An antibody Fv against bacterial cytidine deaminase

The most distinctive residue of this site was the target's very first, a methionine whose backbone paired with that of the antibody's third heavy-chain loop. Around it lay a surface rich in acidic side chains. The target was a bacterial cytidine deaminase, and each variant of the binder was built on the incumbent, the best design so far, and compared with it. Every structure and outcome here reflects how a prediction model saw the interface, and none was measured in a laboratory.

Target sequence: METKELINIALKARENAHAPYSNFKVGAAILCSSGKVYTGSNVESSSYGLTICAERVALVKALSEGETDFESIAVVSTPGASPCGACRQLLWDYTKDIPVYLSDLKMNFVERKLSVLLPYPFDNSQLISTNER

Starting Fv: VH: EVQLVQSGAEVKKPGSSVKVSCKASGYSFRSGYISWVRQAPGQGLEWMGEINPKYGTTYYAQKFQGRVTITADESTSTAYMELSSLRSEDTAVYYCARVRLNPRSGLLYWGQGTLVTVSS VL: NFMLTQPHSVSESPGKTVTISCTRSSGDIGELYVQWYQQRPGSAPTTVIYRDSRRLSGVPDRFSGSIDSSSNSASLTISGLKTEDEADYYCQSGEYPTNTRVFGGGTKLTVL

Modelled complex:
């Protein structure tokens, strides 16, 4: 699959975002080794702990449909923002390093390894005895 | 099961062309790139180019630009590599390989190879 | 343009551990993924490692891949070495955005 094709799928998915509090709309598309693509868009809650990022929606949809191996993920927002730390960790837990495409709405994008976005050691719990793992 | 079955060995004269086929089965032919790699006797692997069968988009190594043409026939699930203006240095085993869905993740399954001998 | 440099040959005894290096001449090896291929004599190559460290399905867990940014290199490590591991090993990386691929020169592994 062409990189821009995956990004465009994520761009279209962004239109389904429910961001009434921040007005920050994000779309995501994850490419599975099966060839299937799962999309997500962020869903905000007035209880901010219940807010779900687009990347997480895409990943958990794929996982709940039985997907176990992944090729890449595209994330689209106005500034081309990076995934939040929780989404980086969840992606790492199930993908073990994939290319992440971070794009604005005009298809200007950068490519990052997930391992670069979440370097050694992992987050704070991982730095010392962290990834035990 | 993914399989890539290549055409048989060929003997060619200098200045001629060769066209090697690679028939894919066990997956959706549109879903991944087909890459071509050659190996001269006693030498290492050398990337020649690849094609995205979905769009017909091709990428060529600079060394082969102008001499190699890579095509795909979706109706037969077959990719082709044609190398023109053959020289004795083009004697090699030619491999096709299925590229992963994200082409930056490398080659996944390899064909059996096709020996092309260029002799005067 | 860049080159990937591998040792021409390495050897080790059965049961031991061997590491095959792959050094990138220019640019950061950590920016693009490295793959490793195994080729036994008279056979087509097979993929053993992709995306730096991922084993292809069916590859024994005694094969591992890693990146060392300080030496600008990738490594293939084979622990518990077996005679069947005797083969040529090639690293490969790419060049973005052209989707071009570059192979290392190959390393002949001999199991003594």

Binder residues carry the prefix H: or L: for the heavy or light chain and are numbered sequentially along each. Residues without a prefix belong to the target.

When H:p.Leu101Pro was made in CDR-H3, predicted affinity climbed. The leucine had formed the backbone hydrogen bond to Met1 and rested against Ser33 and Glu71. Proline kept all of this and also reached Leu31 and Gly35, which suggests that its compact ring fitted this patch more closely. The variant became the incumbent.

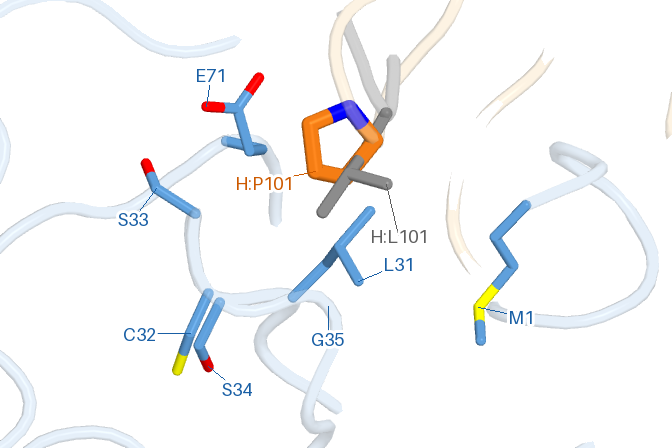
H:p.Leu101Pro beside Met1, Leu31, Ser33, Gly35 and Glu71, with the old side chain gray, the new one orange and target residues blue. The close-ups each come from a single predicted structure, whose polar contacts are dashed; the text follows the consensus of the predictions, so the two can differ.

For L:p.Tyr33Leu in CDR-L1, the computed call was worse. The tyrosine had lain against Asp97, Ile98, Pro99 and Lys113, hydrogen bonding to Asp97 and the Ile98 backbone. Leucine, shorter and without a hydroxyl, retained only the packing with Pro99 and Lys113. The missing reach and polar contacts probably explain the decline, and tyrosine stayed.

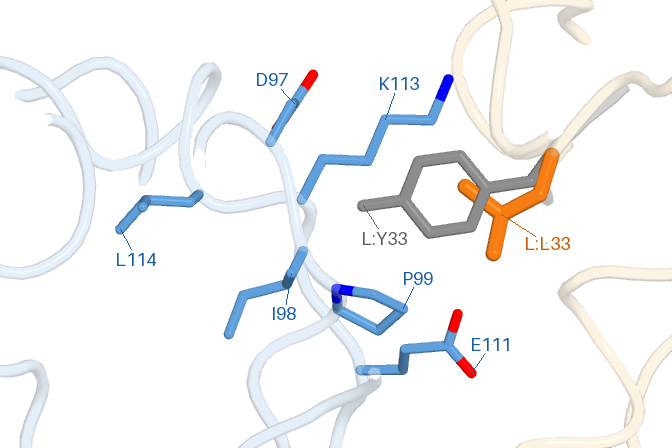
L:p.Tyr33Leu beside Asp97, Ile98, Pro99 and Lys113.

As the model saw it, H:p.Pro101Arg was a loss for binding. Arginine preserved the Met1 bond and added hydrogen bonds to the backbone of Ser33 and Ser34, but gave up Leu31, while L:Arg51 lost contacts with Asp97 and Ile98. Leucine had also missed Leu31, so close nonpolar fit may have mattered more here than extra hydrogen bonds. Proline was retained.

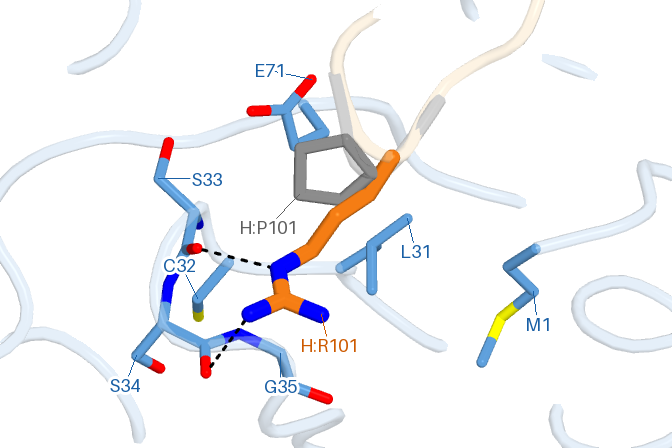
H:p.Pro101Arg beside Met1, Leu31, Ser33, Ser34 and Glu71.

With H:p.Thr57Ile in CDR-H2, modelled affinity rose. Threonine had only grazed Glu2, whereas the larger isoleucine packed against it, plausibly using the nonpolar stretch that even a glutamate offers. H:Tyr33 also gained packing with Met1 and a hydrogen bond to the Glu2 backbone, and H:Asn102 settled against Glu71. The mutation was carried forward.

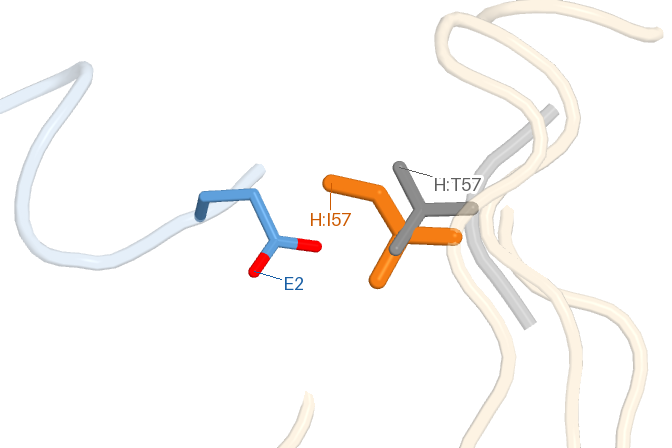
H:p.Thr57Ile beside Glu2.

For H:p.Pro103Leu together with H:p.Arg104Lys, the predicted verdict was far worse. The arginine in CDR-H3 had packed against Glu111 and formed a salt bridge with it, and the proline had brushed Met1. Neither replacement held a lasting contact with the target. Lysine may have lacked the reach despite its charge, or the loop may have needed proline's stiffness, but the two effects could not be separated. Both mutations were dropped.

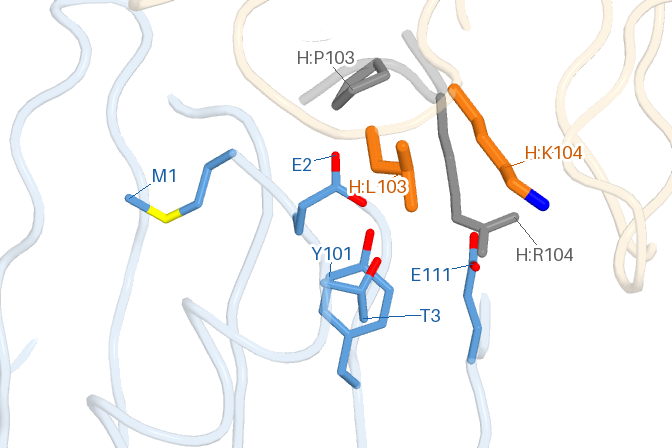
H:p.Pro103Leu and H:p.Arg104Lys with Met1, Thr3, Tyr101 and Glu111.

In the model's view, H:p.Asn102Gly with L:p.Gly30Asn was a large loss for binding. H:Asn102 had leaned on Glu71 and hydrogen bonded to Ser72 and Tyr101. Glycine merely skimmed Met1 and Leu31, and neighboring H:Pro101 lost its Met1 bond and Leu31 packing. In CDR-L1, the new asparagine bonded to Lys113, as the glycine backbone had. The contacts point toward the heavy-chain mutation without proving it responsible. The incumbent stood.

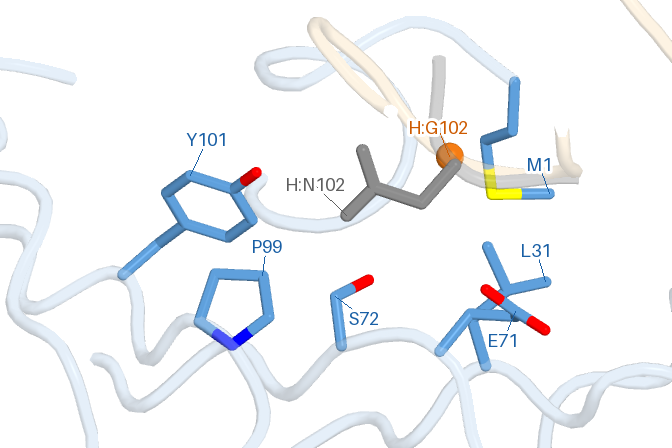
H:p.Asn102Gly among Met1, Leu31, Glu71, Ser72 and Tyr101.

When L:p.Tyr96Thr was made in CDR-L3, predicted affinity was essentially preserved. Tyrosine had made only glancing contact with Glu111, and threonine made none that persisted, so there was apparently little to lose. The mutation was not adopted.

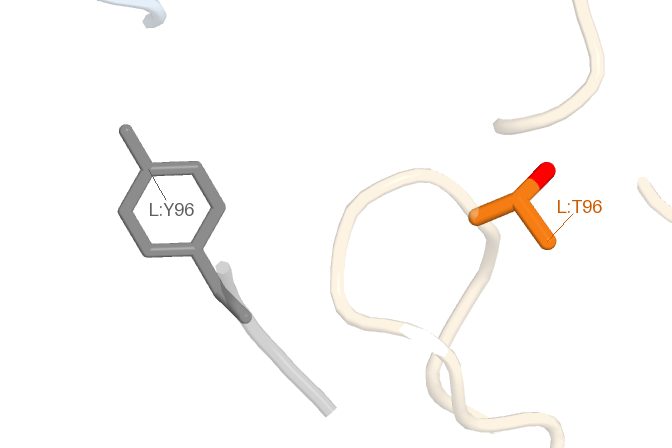
L:p.Tyr96Thr, with the old binder laid onto the new pose and no target residue close enough to draw.

For L:p.Tyr96His, the computed call was no real difference. Histidine packed against Glu111, which tyrosine had scarcely reached, but this contact seemed to count for little. Tyrosine remained in place.

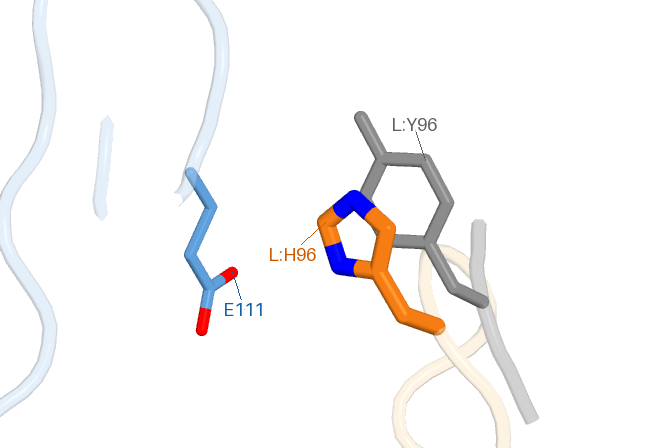
L:p.Tyr96His beside Glu111.

As modelled, L:p.Tyr33Leu, now made on the incumbent carrying H:Ile57, was a loss for binding. Leucine again kept Pro99 and Lys113 while forfeiting the hydrogen bonds and packing at Asp97 and Ile98. This time the salt bridge from L:Arg51 to Glu71 and the bond from H:Asn102 to Ser72 also disappeared. The variant was set aside.

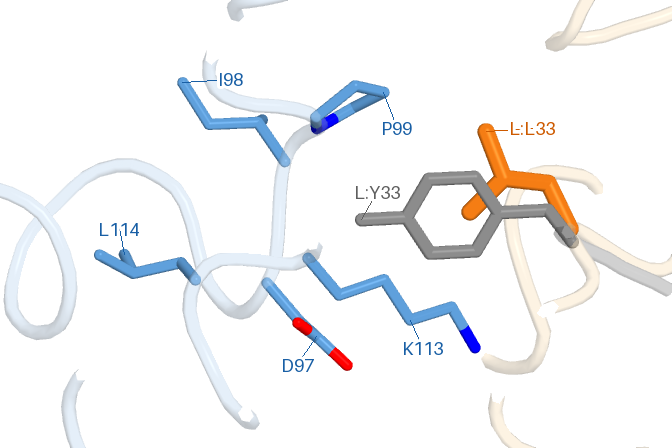
L:p.Tyr33Leu with Asp97, Ile98, Pro99, Lys113 and Leu114.

With L:p.Tyr33Trp, expected affinity fell steeply. Tryptophan covered the same residues as tyrosine but hydrogen bonded to Glu111 instead of Asp97 and Ile98. The binder shifted on the target, and in the other chain H:Tyr33 lost its hold on Met1 and Glu2. Taken with leucine, this suggests that packing alone was insufficient and that the site favored tyrosine's particular size and hydroxyl. The incumbent was unchanged.

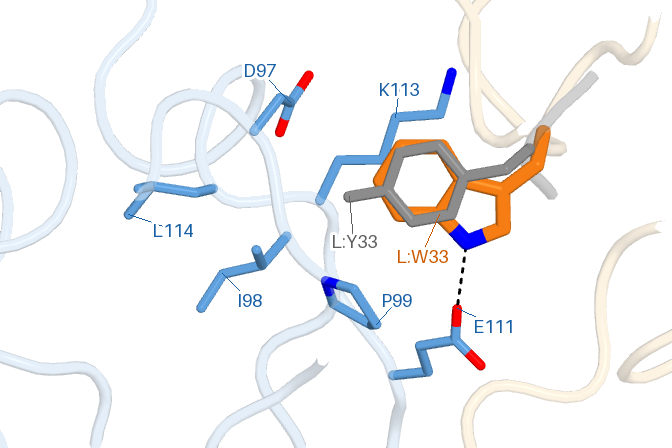
L:p.Tyr33Trp beside Asp97, Ile98, Pro99, Glu111 and Lys113.

For H:p.Asn102Arg, the predicted verdict was far worse. Asparagine had fitted among Glu71, Ser72 and Tyr101, but the arginine variant could not be placed reliably on the target, so its contacts are unknown. A long side chain may have had no room there, even beside an acid. Asparagine was kept.

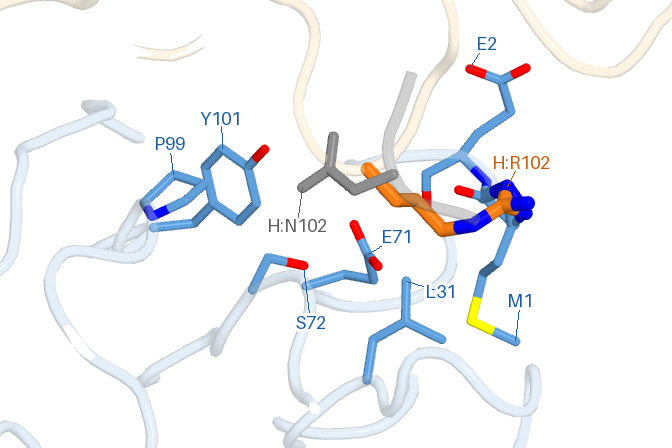
H:p.Asn102Arg with Met1, Leu31, Glu71, Ser72 and Tyr101.

As the model saw it, H:p.Ser31Asn with L:p.Arg51Met was a gain for binding. In CDR-H1, asparagine hydrogen bonded to the backbone of target Ser33, where serine had made no stable contact. In CDR-L2, arginine had formed a salt bridge with Glu71, bonded to the Phe70 and Asp97 backbones and packed against Ile98, whereas methionine only grazed Asp97, Ile98 and Pro99. New hydrogen bonds joined H:Tyr33 to Met1, H:Arg100 to Ser33 and H:Asn102 to Glu71, although H:Tyr33 and H:Pro101 shed some packing. The added bonds may have outweighed the losses, but neither mutation can be credited alone. Both entered the incumbent.

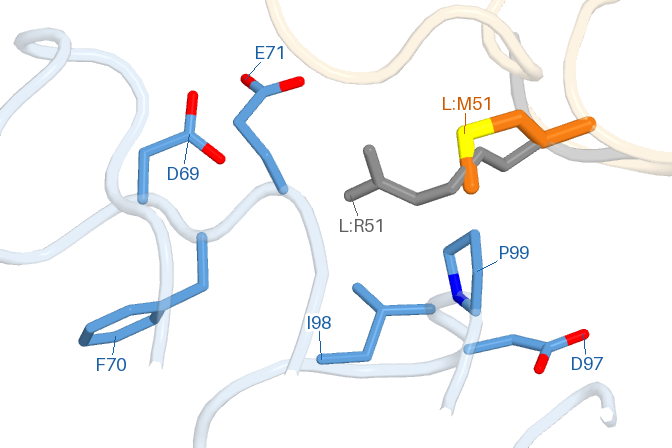
L:p.Arg51Met beside Phe70, Glu71, Asp97, Ile98 and Pro99.

When L:p.Tyr96Trp was made, predicted affinity held about level. Tyrosine had by then come to rest against Phe109, and tryptophan exchanged that for a faint touch on Glu111. As with threonine and histidine, the position appeared tolerant, and the incumbent stayed.

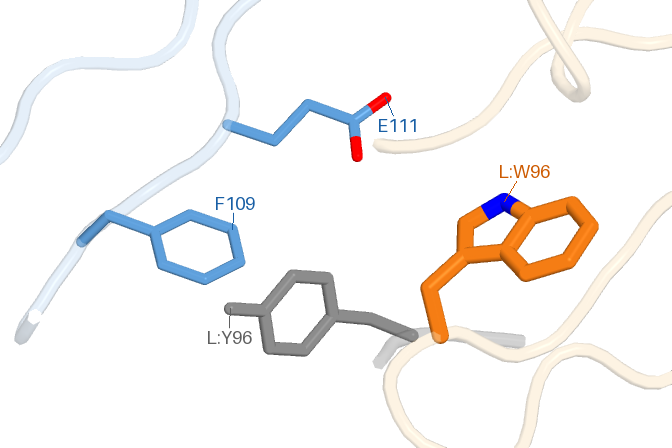
L:p.Tyr96Trp with Phe109 and Glu111.

For L:p.Leu32Tyr with L:p.Arg54Gln, the computed call was little difference. The new tyrosine bonded to Lys113 through its backbone just as leucine had, an interaction that needs no particular side chain. Arginine had packed against Lys96 and bonded to the Asp97 backbone, while glutamine only brushed both. L:Tyr33 moved its Asp97 hydrogen bond to that residue's backbone and ceased packing there. The changes were apparently minor or offset one another, and neither mutation was kept.

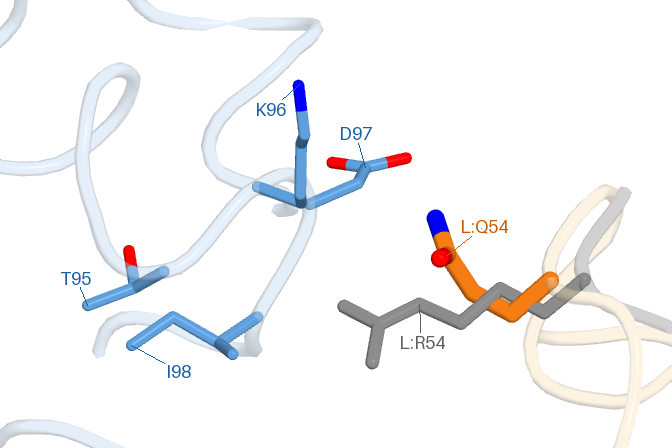
L:p.Arg54Gln beside Thr95, Lys96, Asp97 and Ile98.

In the model's view, L:p.Pro97Thr in CDR-L3 was a gain for binding. Neither residue made sustained contact with the target, and packing was lost between H:Arg104 and Glu111 and between L:Tyr96 and Phe109. The contacts therefore do not explain the result. The variant became the incumbent.

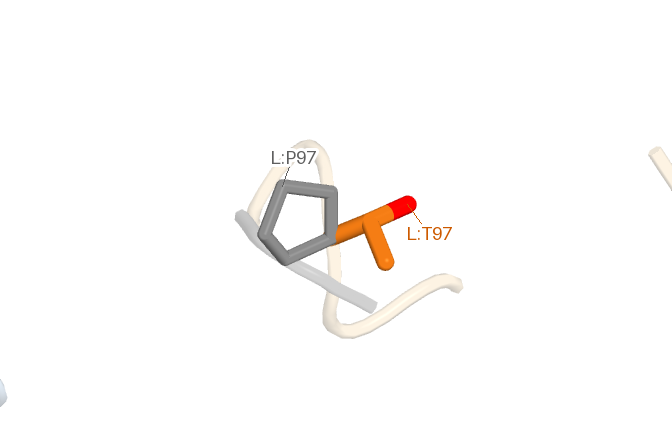
L:p.Pro97Thr, with no target residue near enough to draw.

The best design overall combined H:p.Ser31Asn, H:p.Thr57Ile, H:p.Leu101Pro, L:p.Arg51Met and L:p.Pro97Thr. It was predicted to bind far better than the starting Fv, and its interface was modelled with confidence.

Final Fv: VH: EVQLVQSGAEVKKPGSSVKVSCKASGYSFRNGYISWVRQAPGQGLEWMGEINPKYGITYYAQKFQGRVTITADESTSTAYMELSSLRSEDTAVYYCARVRPNPRSGLLYWGQGTLVTVSS VL: NFMLTQPHSVSESPGKTVTISCTRSSGDIGELYVQWYQQRPGSAPTTVIYMDSRRLSGVPDRFSGSIDSSSNSASLTISGLKTEDEADYYCQSGEYTTNTRVFGGGTKLTVL

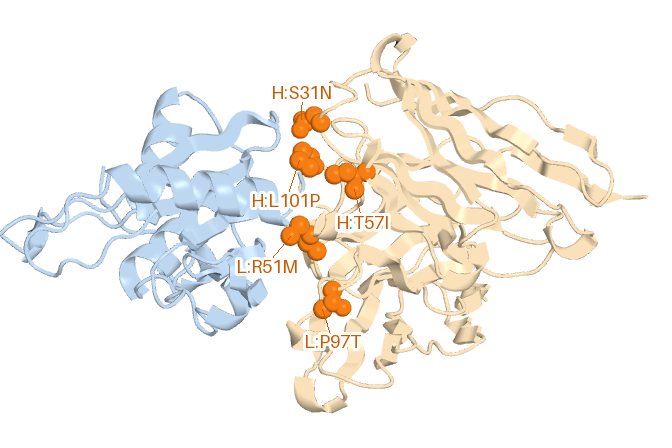
The whole final complex, with the target pale blue, the binder pale orange and side chains that differ from the start as orange spheres.

Against this target, the predictions favored a closely fitted CDR-H3, with compact H:Pro101 against Met1 and Leu31, small polar H:Asn102 beside Glu71, and the long cations H:Arg100 and H:Arg104 reaching Asp69, Glu71 and Glu111. Around Glu2 they favored nonpolar bulk at H:Ile57, set among hydrogen bonds from H:Tyr33, H:Asn52 and H:Tyr59, while H:Lys54 and H:Tyr55 engaged Glu5. In the light chain they favored the ring and hydroxyl of L:Tyr33 at Asp97 and Ile98, with L:Asp52 and the CDR-L1 backbone holding Lys113. H:Asn31 and L:Met51 were favored as a pair, L:Thr97 helped for no visible reason, and L:Tyr96 tolerated every replacement tried. The predictions argued against leucine or tryptophan in place of L:Tyr33, arginine in place of H:Pro101 or H:Asn102, and the paired mutations that removed H:Asn102 or H:Pro103 and H:Arg104. Even on this acidic surface, added positive charge appeared to be no substitute for fit.